# Side-chain recognition between a minibinder and a YdhG-like protein

The target, a YdhG-like domain-containing protein from Streptomycetaceae: MDRVQEYIDAIPPGHRPLFDRVSGLILKEFPQVSVALSYGMPTYRVGKRRLYIGVWWHGVSIYGWGTDRDGGFSARHPTLISGKATIRLRSMDMAAVTDDELRALIRAALTA

The starting design, a 72-residue minibinder: PSEATRQQAKKYLAEIVKQIVSVYLKPNKEPELKEAGLAIMADGFEMIKEVFKEYGLTNQELKDVVIAVLNQ

Backbone model:
Amino acid sequence: MDRVQEYIDAIPPGHRPLFDRVSGLILKEFPQVSVALSYGMPTYRVGKRRLYIGVWWHGVSIYGWGTDRDGGFSARHPTLISGKATIRLRSMDMAAVTDDELRALIRAALTA
Amino acid sequence: PSEATRQQAKKYLAEIVKQIVSVYLKPNKEPELKEAGLAIMADGFEMIKEVFKEYGLTNQELKDVVIAVLNQ
């Protein structure tokens, strides 16, 4: 079976809409994307590029980007950056972060 | 904190530890993928500290969870 679907089915209802938004935007931008579990979380791969989307008690963490490959996301939302290279999104952040900003991040991270 | 809250916190901790261990045991040597693995582990260690602060787990509870994860 699809271990990614098992993971998604287990996402707490409080975080599922946020995950679906991020995942949906990735799938829309890259319809050919390969999705598998890596490091226990859904991982979206285009060529040699990967975005890792982990769901935790606090919300959603996004890994696999860099400050030079994030479409300006970290500069626009410094309070959402954890450490050097982690974006943390909570359900309360859904209104404050636009789809265009997420699309820009996704393109920058997954385009060679 | 209640016993239910402590059990939920141990569940979060176990999930975090599993992620850290998976990165540690299967490092990716390609530069950009290595950087992602390091970010994942760093976030995991930060989350451990946050679970400790927020839920008040004891050092023994942390040790028990780590041992349980490593025995899987």

The target site combined strands and loops. Tyr39, Met41, Tyr52, Trp56, Trp57 and Tyr63 offered aromatic and nonpolar surface, while Arg45, Lys48, Arg49, Arg50 and Arg88 supplied positive charge. The binder met them with helix 1, helix 2 and the connecting loop. All structures and binding effects described here were computed, not measured.

## 1. Positions 22, 40 and 43

Changing binder serine 22 to asparagine, isoleucine 40 to glycine and aspartate 43 to leucine reduced predicted binding, so the start remained the running best. The pose shifted, and Asn22 lost hold of target Tyr39. Ile40 had nestled against target Tyr39, Met41, Tyr52 and Tyr63, whereas glycine offered only a backbone hydrogen bond to Tyr39. Leu43 lay against the target tyrosines but could not replace aspartate's hydrogen bonds to Ser61 and Tyr63 or its salt bridge to Arg88. Lost packing and lost polar pairing may both have contributed.

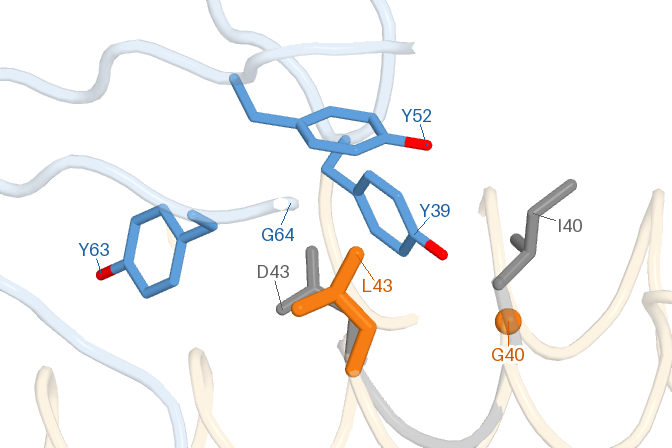
Aspartate 43 to leucine and isoleucine 40 to glycine (old gray, new orange), with the old binder overlaid on the new pose, near target Tyr39, Tyr52 and Tyr63 (blue). Each close-up shows one of several predicted models, with close polar atoms joined by dashes; the discussion ignores those that don't recur across predictions.

## 2. Positions 43 and 54

Aspartate 43 to glutamate with glutamate 54 to aspartate left predicted binding essentially unchanged, and neither was kept. Glu43 hydrogen-bonded to target Ser82 instead of Ser61 and Tyr63 but preserved the Arg88 salt bridge, suggesting that charge mattered more than the exact partners. The shorter Asp54 lost a faint contact with target Trp57.

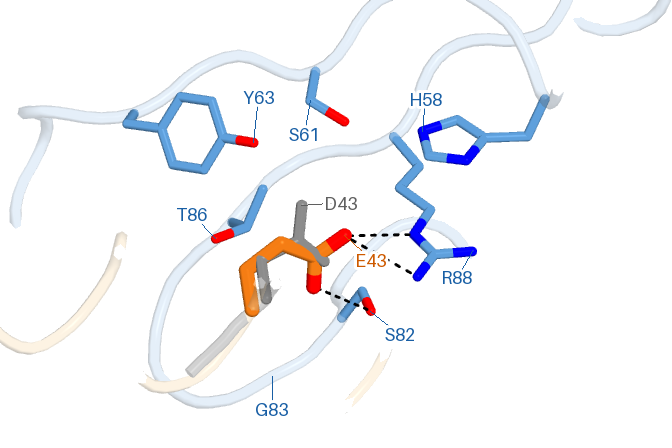
Aspartate 43 to glutamate, near target Ser61, Tyr63, Ser82 and Arg88.

## 3. Positions 19, 27 and 47

A mutant combining glutamine 19 to isoleucine, proline 27 to tyrosine and methionine 47 to phenylalanine ranked about level with the start and was set aside. Ile19 retained target Trp56 but lost Met41, and Tyr27, like proline, only grazed target Tyr39. Phe47 stayed against target Trp56 and His58 while exchanging Trp57 for Arg88. Gains and losses may have cancelled.

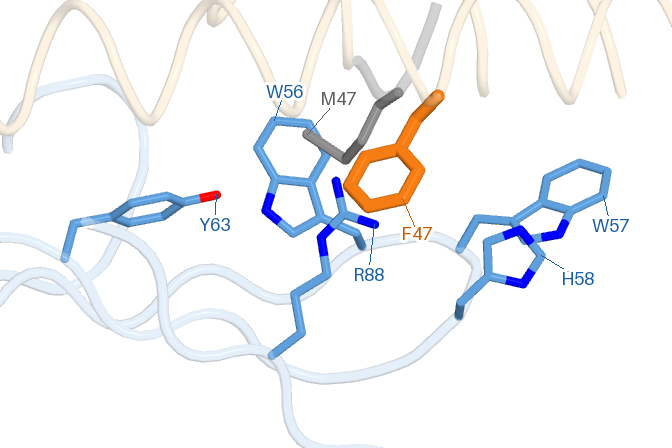
Methionine 47 to phenylalanine, near target Trp56, Trp57, His58 and Arg88.

## 4. Positions 12 and 19

Tyrosine 12 to valine with glutamine 19 to phenylalanine was disfavored by the calculation and dropped. Val12 still met target Trp57, and Phe19 added target Tyr39 to glutamine's partners, Met41 and Trp56. These contacts did not explain the decline.

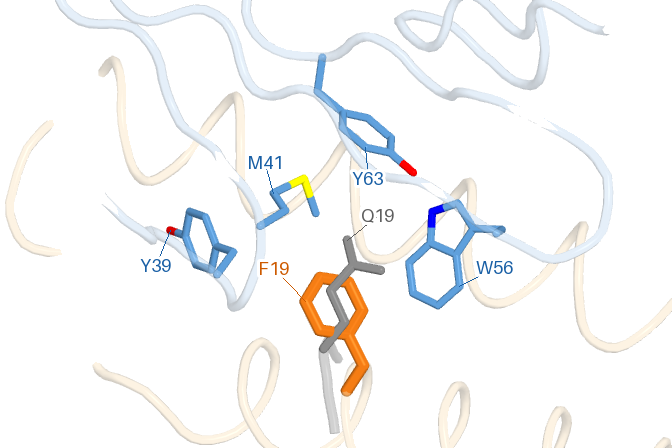
Glutamine 19 to phenylalanine, near target Tyr39, Met41 and Trp56.

## 5. Position 12

Predicted affinity was about the same after changing tyrosine 12 to glutamate, and tyrosine stayed. Either side chain rested against target Trp57, so this helix 1 position apparently did not need a ring.

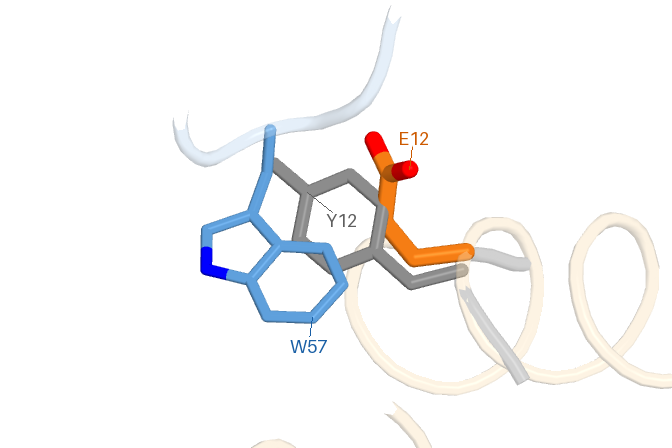
Tyrosine 12 to glutamate, beside target Trp57.

## 6. Position 33

Leucine 33 to glutamate was predicted to improve binding and gave a new running best. Both residues lay against target Arg50, where an acid plausibly suited the positive surroundings better, although Glu33 formed no salt bridge. Its backbone hydrogen-bonded to target Tyr39, as leucine's had in mutants 3 and 4 without benefit. Binder Lys26 traded its backbone bond to that tyrosine for packing, joined by Lys29, while binder Glu32 lost its salt bridge to target Arg49.

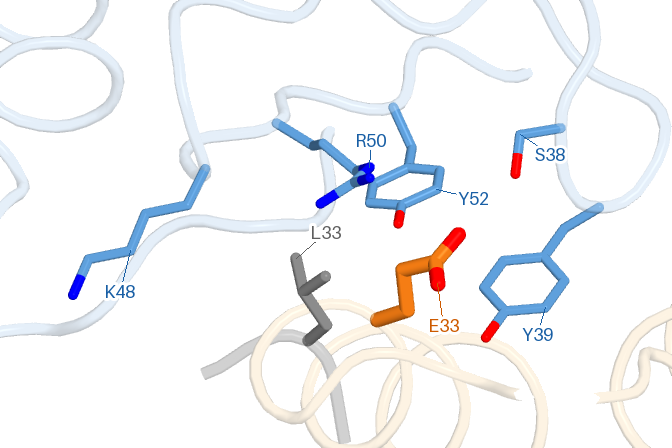
Leucine 33 to glutamate, near target Tyr39, Lys48 and Arg50.

## 7. Positions 22 and 46

Adding serine 22 to aspartate and glutamate 46 to lysine gave higher predicted affinity, and both were carried forward. Ser22 had by now only brushed target Tyr39 and Gly40, and Asp22 made no lasting contact. Glu46 had scarcely reached target Arg88, whereas Lys46 hydrogen-bonded to target Ser82. That bond was a plausible contributor, but the changes were not separated.

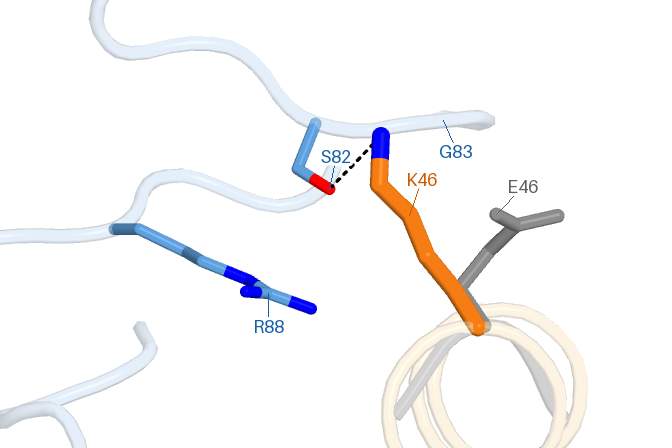
Glutamate 46 to lysine, near target Ser82, Gly83 and Arg88.

## 8. Position 19

With glutamine 19 to valine, the mutant ranked better and became the running best. Both residues contacted target Trp56, and binder Ile16 regained a contact with target Trp57 lost in the previous step. A compact nonpolar group probably suited the indole better than an amide, which is costly to strip of water.

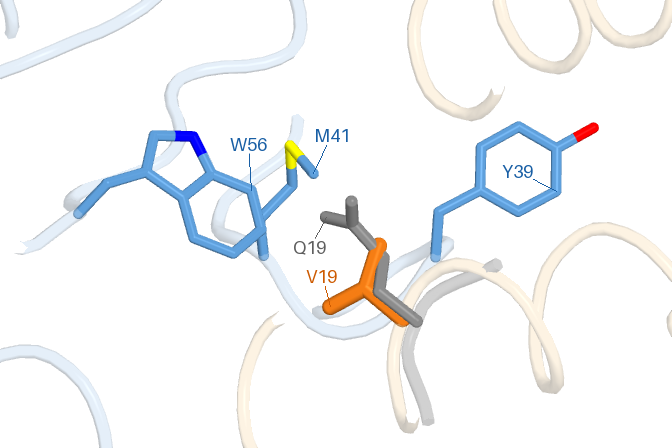
Glutamine 19 to valine, near target Tyr39, Met41 and Trp56.

## 9. Positions 22 and 27

Aspartate 22 to serine with proline 27 to isoleucine made little difference to predicted binding and was not adopted. Ser22 settled against target Tyr39, which Ile27 merely skimmed. Binder Glu32 gained a salt bridge to target Arg50, while binder Asp43 lost its hydrogen bond to target Ser61.

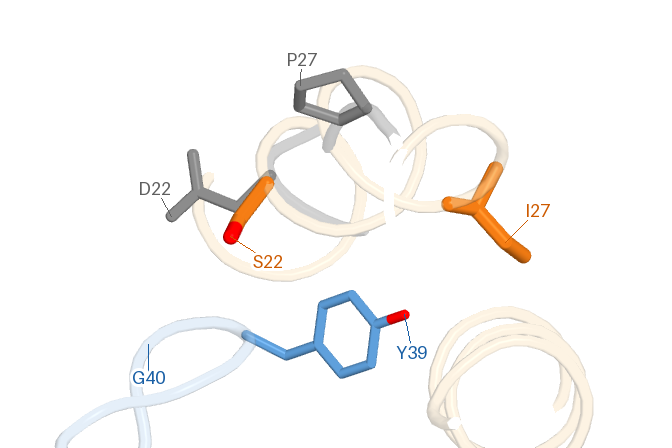
Aspartate 22 to serine and proline 27 to isoleucine, near target Tyr39 and Gly40.

## 10. Position 54

The calculation was about neutral toward glutamate 54 to glutamine, and glutamate remained. Acid and amide each hydrogen-bonded to target Trp57, consistent with an interaction that required no charge.

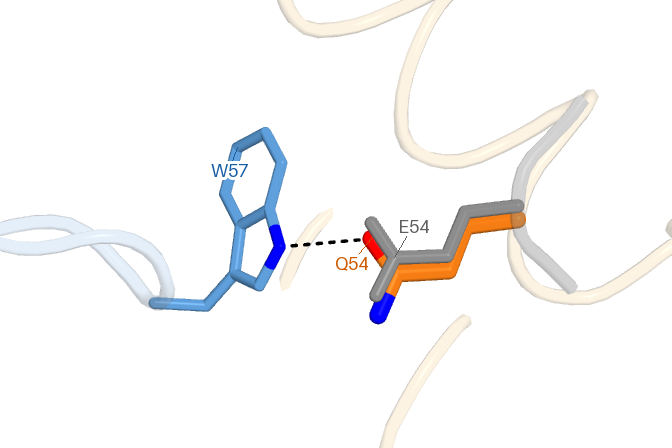
Glutamate 54 to glutamine, beside target Trp57.

## 11. Positions 22, 39 and 52

Together, aspartate 22 to serine, alanine 39 to asparagine and phenylalanine 52 to methionine improved predicted binding, and all entered the running best. Ser22 again met target Tyr39. Asn39 rested on target Ala85, which the smaller alanine had hardly reached, while neither residue at binder position 52 steadily touched the target. Restoring serine had brought no gain in mutant 9, which pointed toward Asn39 or an indirect effect of Met52 without isolating either.

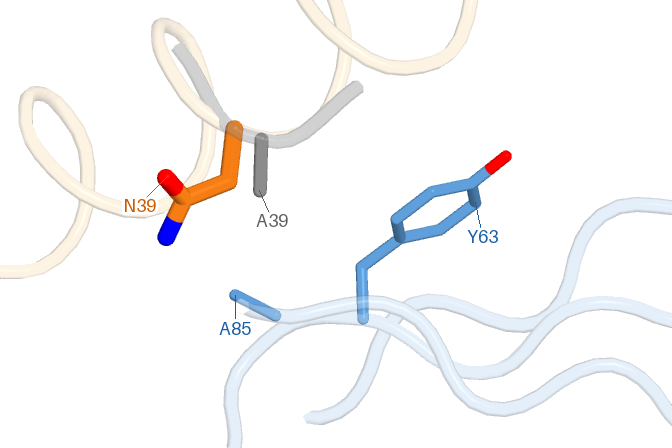
Alanine 39 to asparagine, near target Tyr63 and Ala85.

## 12. Position 15

Glutamate 15 to leucine left predicted affinity much as it was and was not retained. Leucine made fuller contact with target Trp56, but binder Glu33 lost its packing against target Arg50, possibly offsetting any benefit.

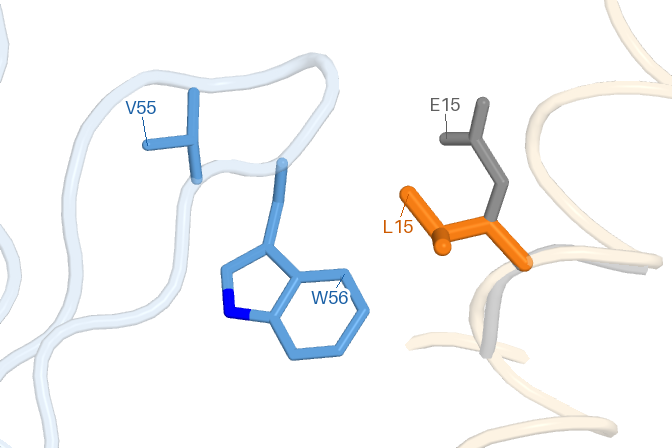
Glutamate 15 to leucine, near target Val55 and Trp56.

## 13. Positions 16 and 33

Isoleucine 16 to phenylalanine with glutamate 33 to tyrosine was predicted to impair binding, and both were discarded. Phe16 reached target Trp57 as well as Trp56. Tyr33 stayed against target Arg50 and hydrogen-bonded to the backbone of Lys48, but the bond to target Tyr39 disappeared, as did the packing of binder Lys26 and Lys29 on that ring. Removing an acid from this basic patch may have been costly, though Phe16 could have shared responsibility.

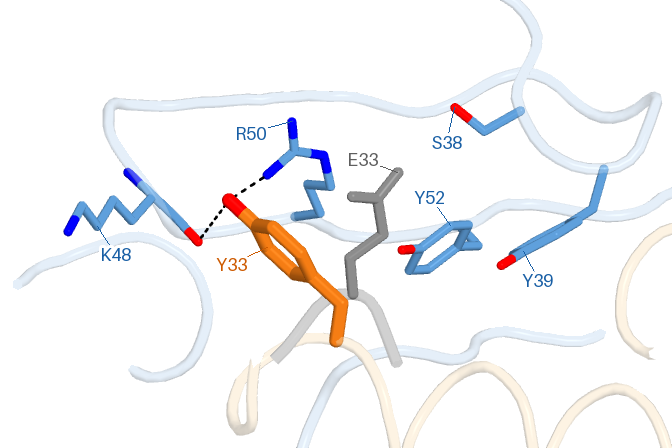
Glutamate 33 to tyrosine, near target Tyr39, Lys48 and Arg50.

## 14. Positions 46 and 47

After lysine 46 to phenylalanine and methionine 47 to glycine, predicted affinity was lower, and the running best stood. Phe46 leaned on target Arg88 but could not hydrogen-bond to Ser82. Gly47 gave up methionine's packing against target Trp56 and Trp57, and may also have loosened helix 2, since glycine tends to destabilize helices.

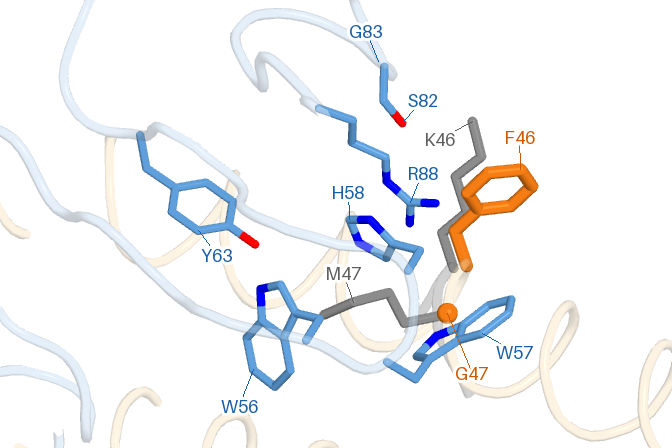
Methionine 47 to glycine and lysine 46 to phenylalanine, near target Trp56, Trp57, Ser82 and Arg88.

## 15. Positions 23 and 46

The mutant carrying valine 23 to lysine and lysine 46 to threonine ranked worse and was dropped. Lys23 still lay against target Tyr39, but binder Ser22 and Lys26 no longer did. The short Thr46 lost the hydrogen bond to target Ser82. Either charge beside the ring or insufficient reach could have accounted for the result.

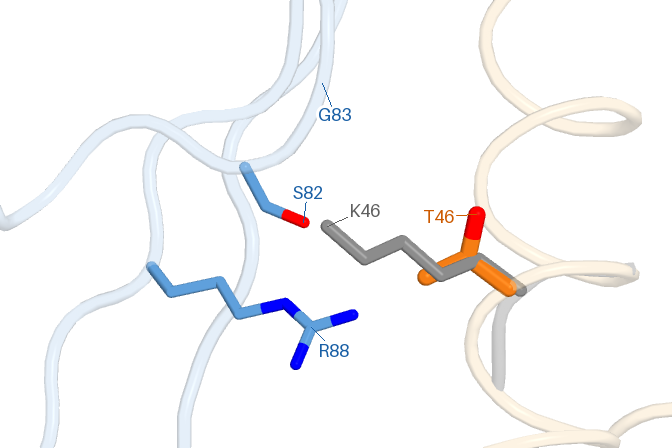
Lysine 46 to threonine, near target Ser82, Gly83 and Arg88.

## 16. Positions 19 and 51

Valine 19 to alanine with valine 51 to arginine greatly reduced predicted binding, and neither was kept. Ala19 still touched target Trp56, with less surface to offer. Arg51 remained against target Trp57, but binder Glu50 lost its packing there and Glu54 its hydrogen bond. A long, charged side chain may have disturbed the fit around that tryptophan, though alanine's share was unresolved.

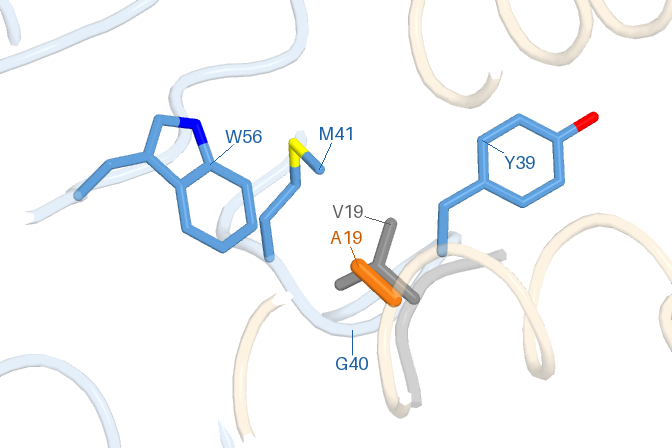
Valine 19 to alanine, near target Tyr39, Met41 and Trp56.

## The resulting design and the target's preferences

Mutant 11 was the best overall and ranked far better than the start: PSEATRQQAKKYLAEIVKVIVSVYLKPNKEPEEKEAGLNIMADGFKMIKEVMKEYGLTNQELKDVVIAVLNQ

It carried glutamine 19 to valine, leucine 33 to glutamate, alanine 39 to asparagine, glutamate 46 to lysine and phenylalanine 52 to methionine. Its interface was predicted with confidence.

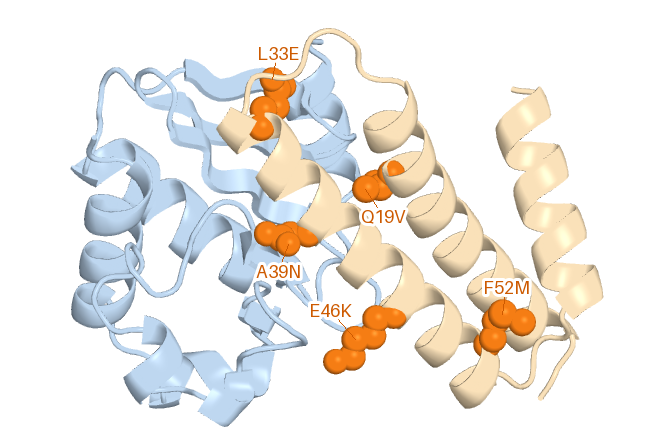
The final complex, with the target pale blue, the binder pale orange and side chains differing from the start as orange spheres.

The predictions favored moderately sized nonpolar side chains against the target's aromatics: binder Ile16, Val19, Met47 and Val51 at the tryptophans, Val23 at target Tyr39, and Ile40 among the tyrosines and target Met41. They favored acids facing the arginines, with binder Glu30, Glu32 and Glu33 near target Arg45, Arg49 and Arg50, and binder Asp43 and Glu50 at target Arg88. Polar residues completed the preferred interface, with binder Lys46 reaching target Ser82 and binder Asn39 meeting target Ala85. Only the gains from Val19 and Glu33 were isolated, while binder positions 12, 15 and 54 tolerated the single changes tried.

The disfavored mutants all combined changes, so their warnings were tentative: avoid glycine at binder positions 40 and 47, loss of the acid at 43 or the lysine at 46, aromatic rings at 16, 19 and 33, alanine at 19, and positive charge at 23 and 51.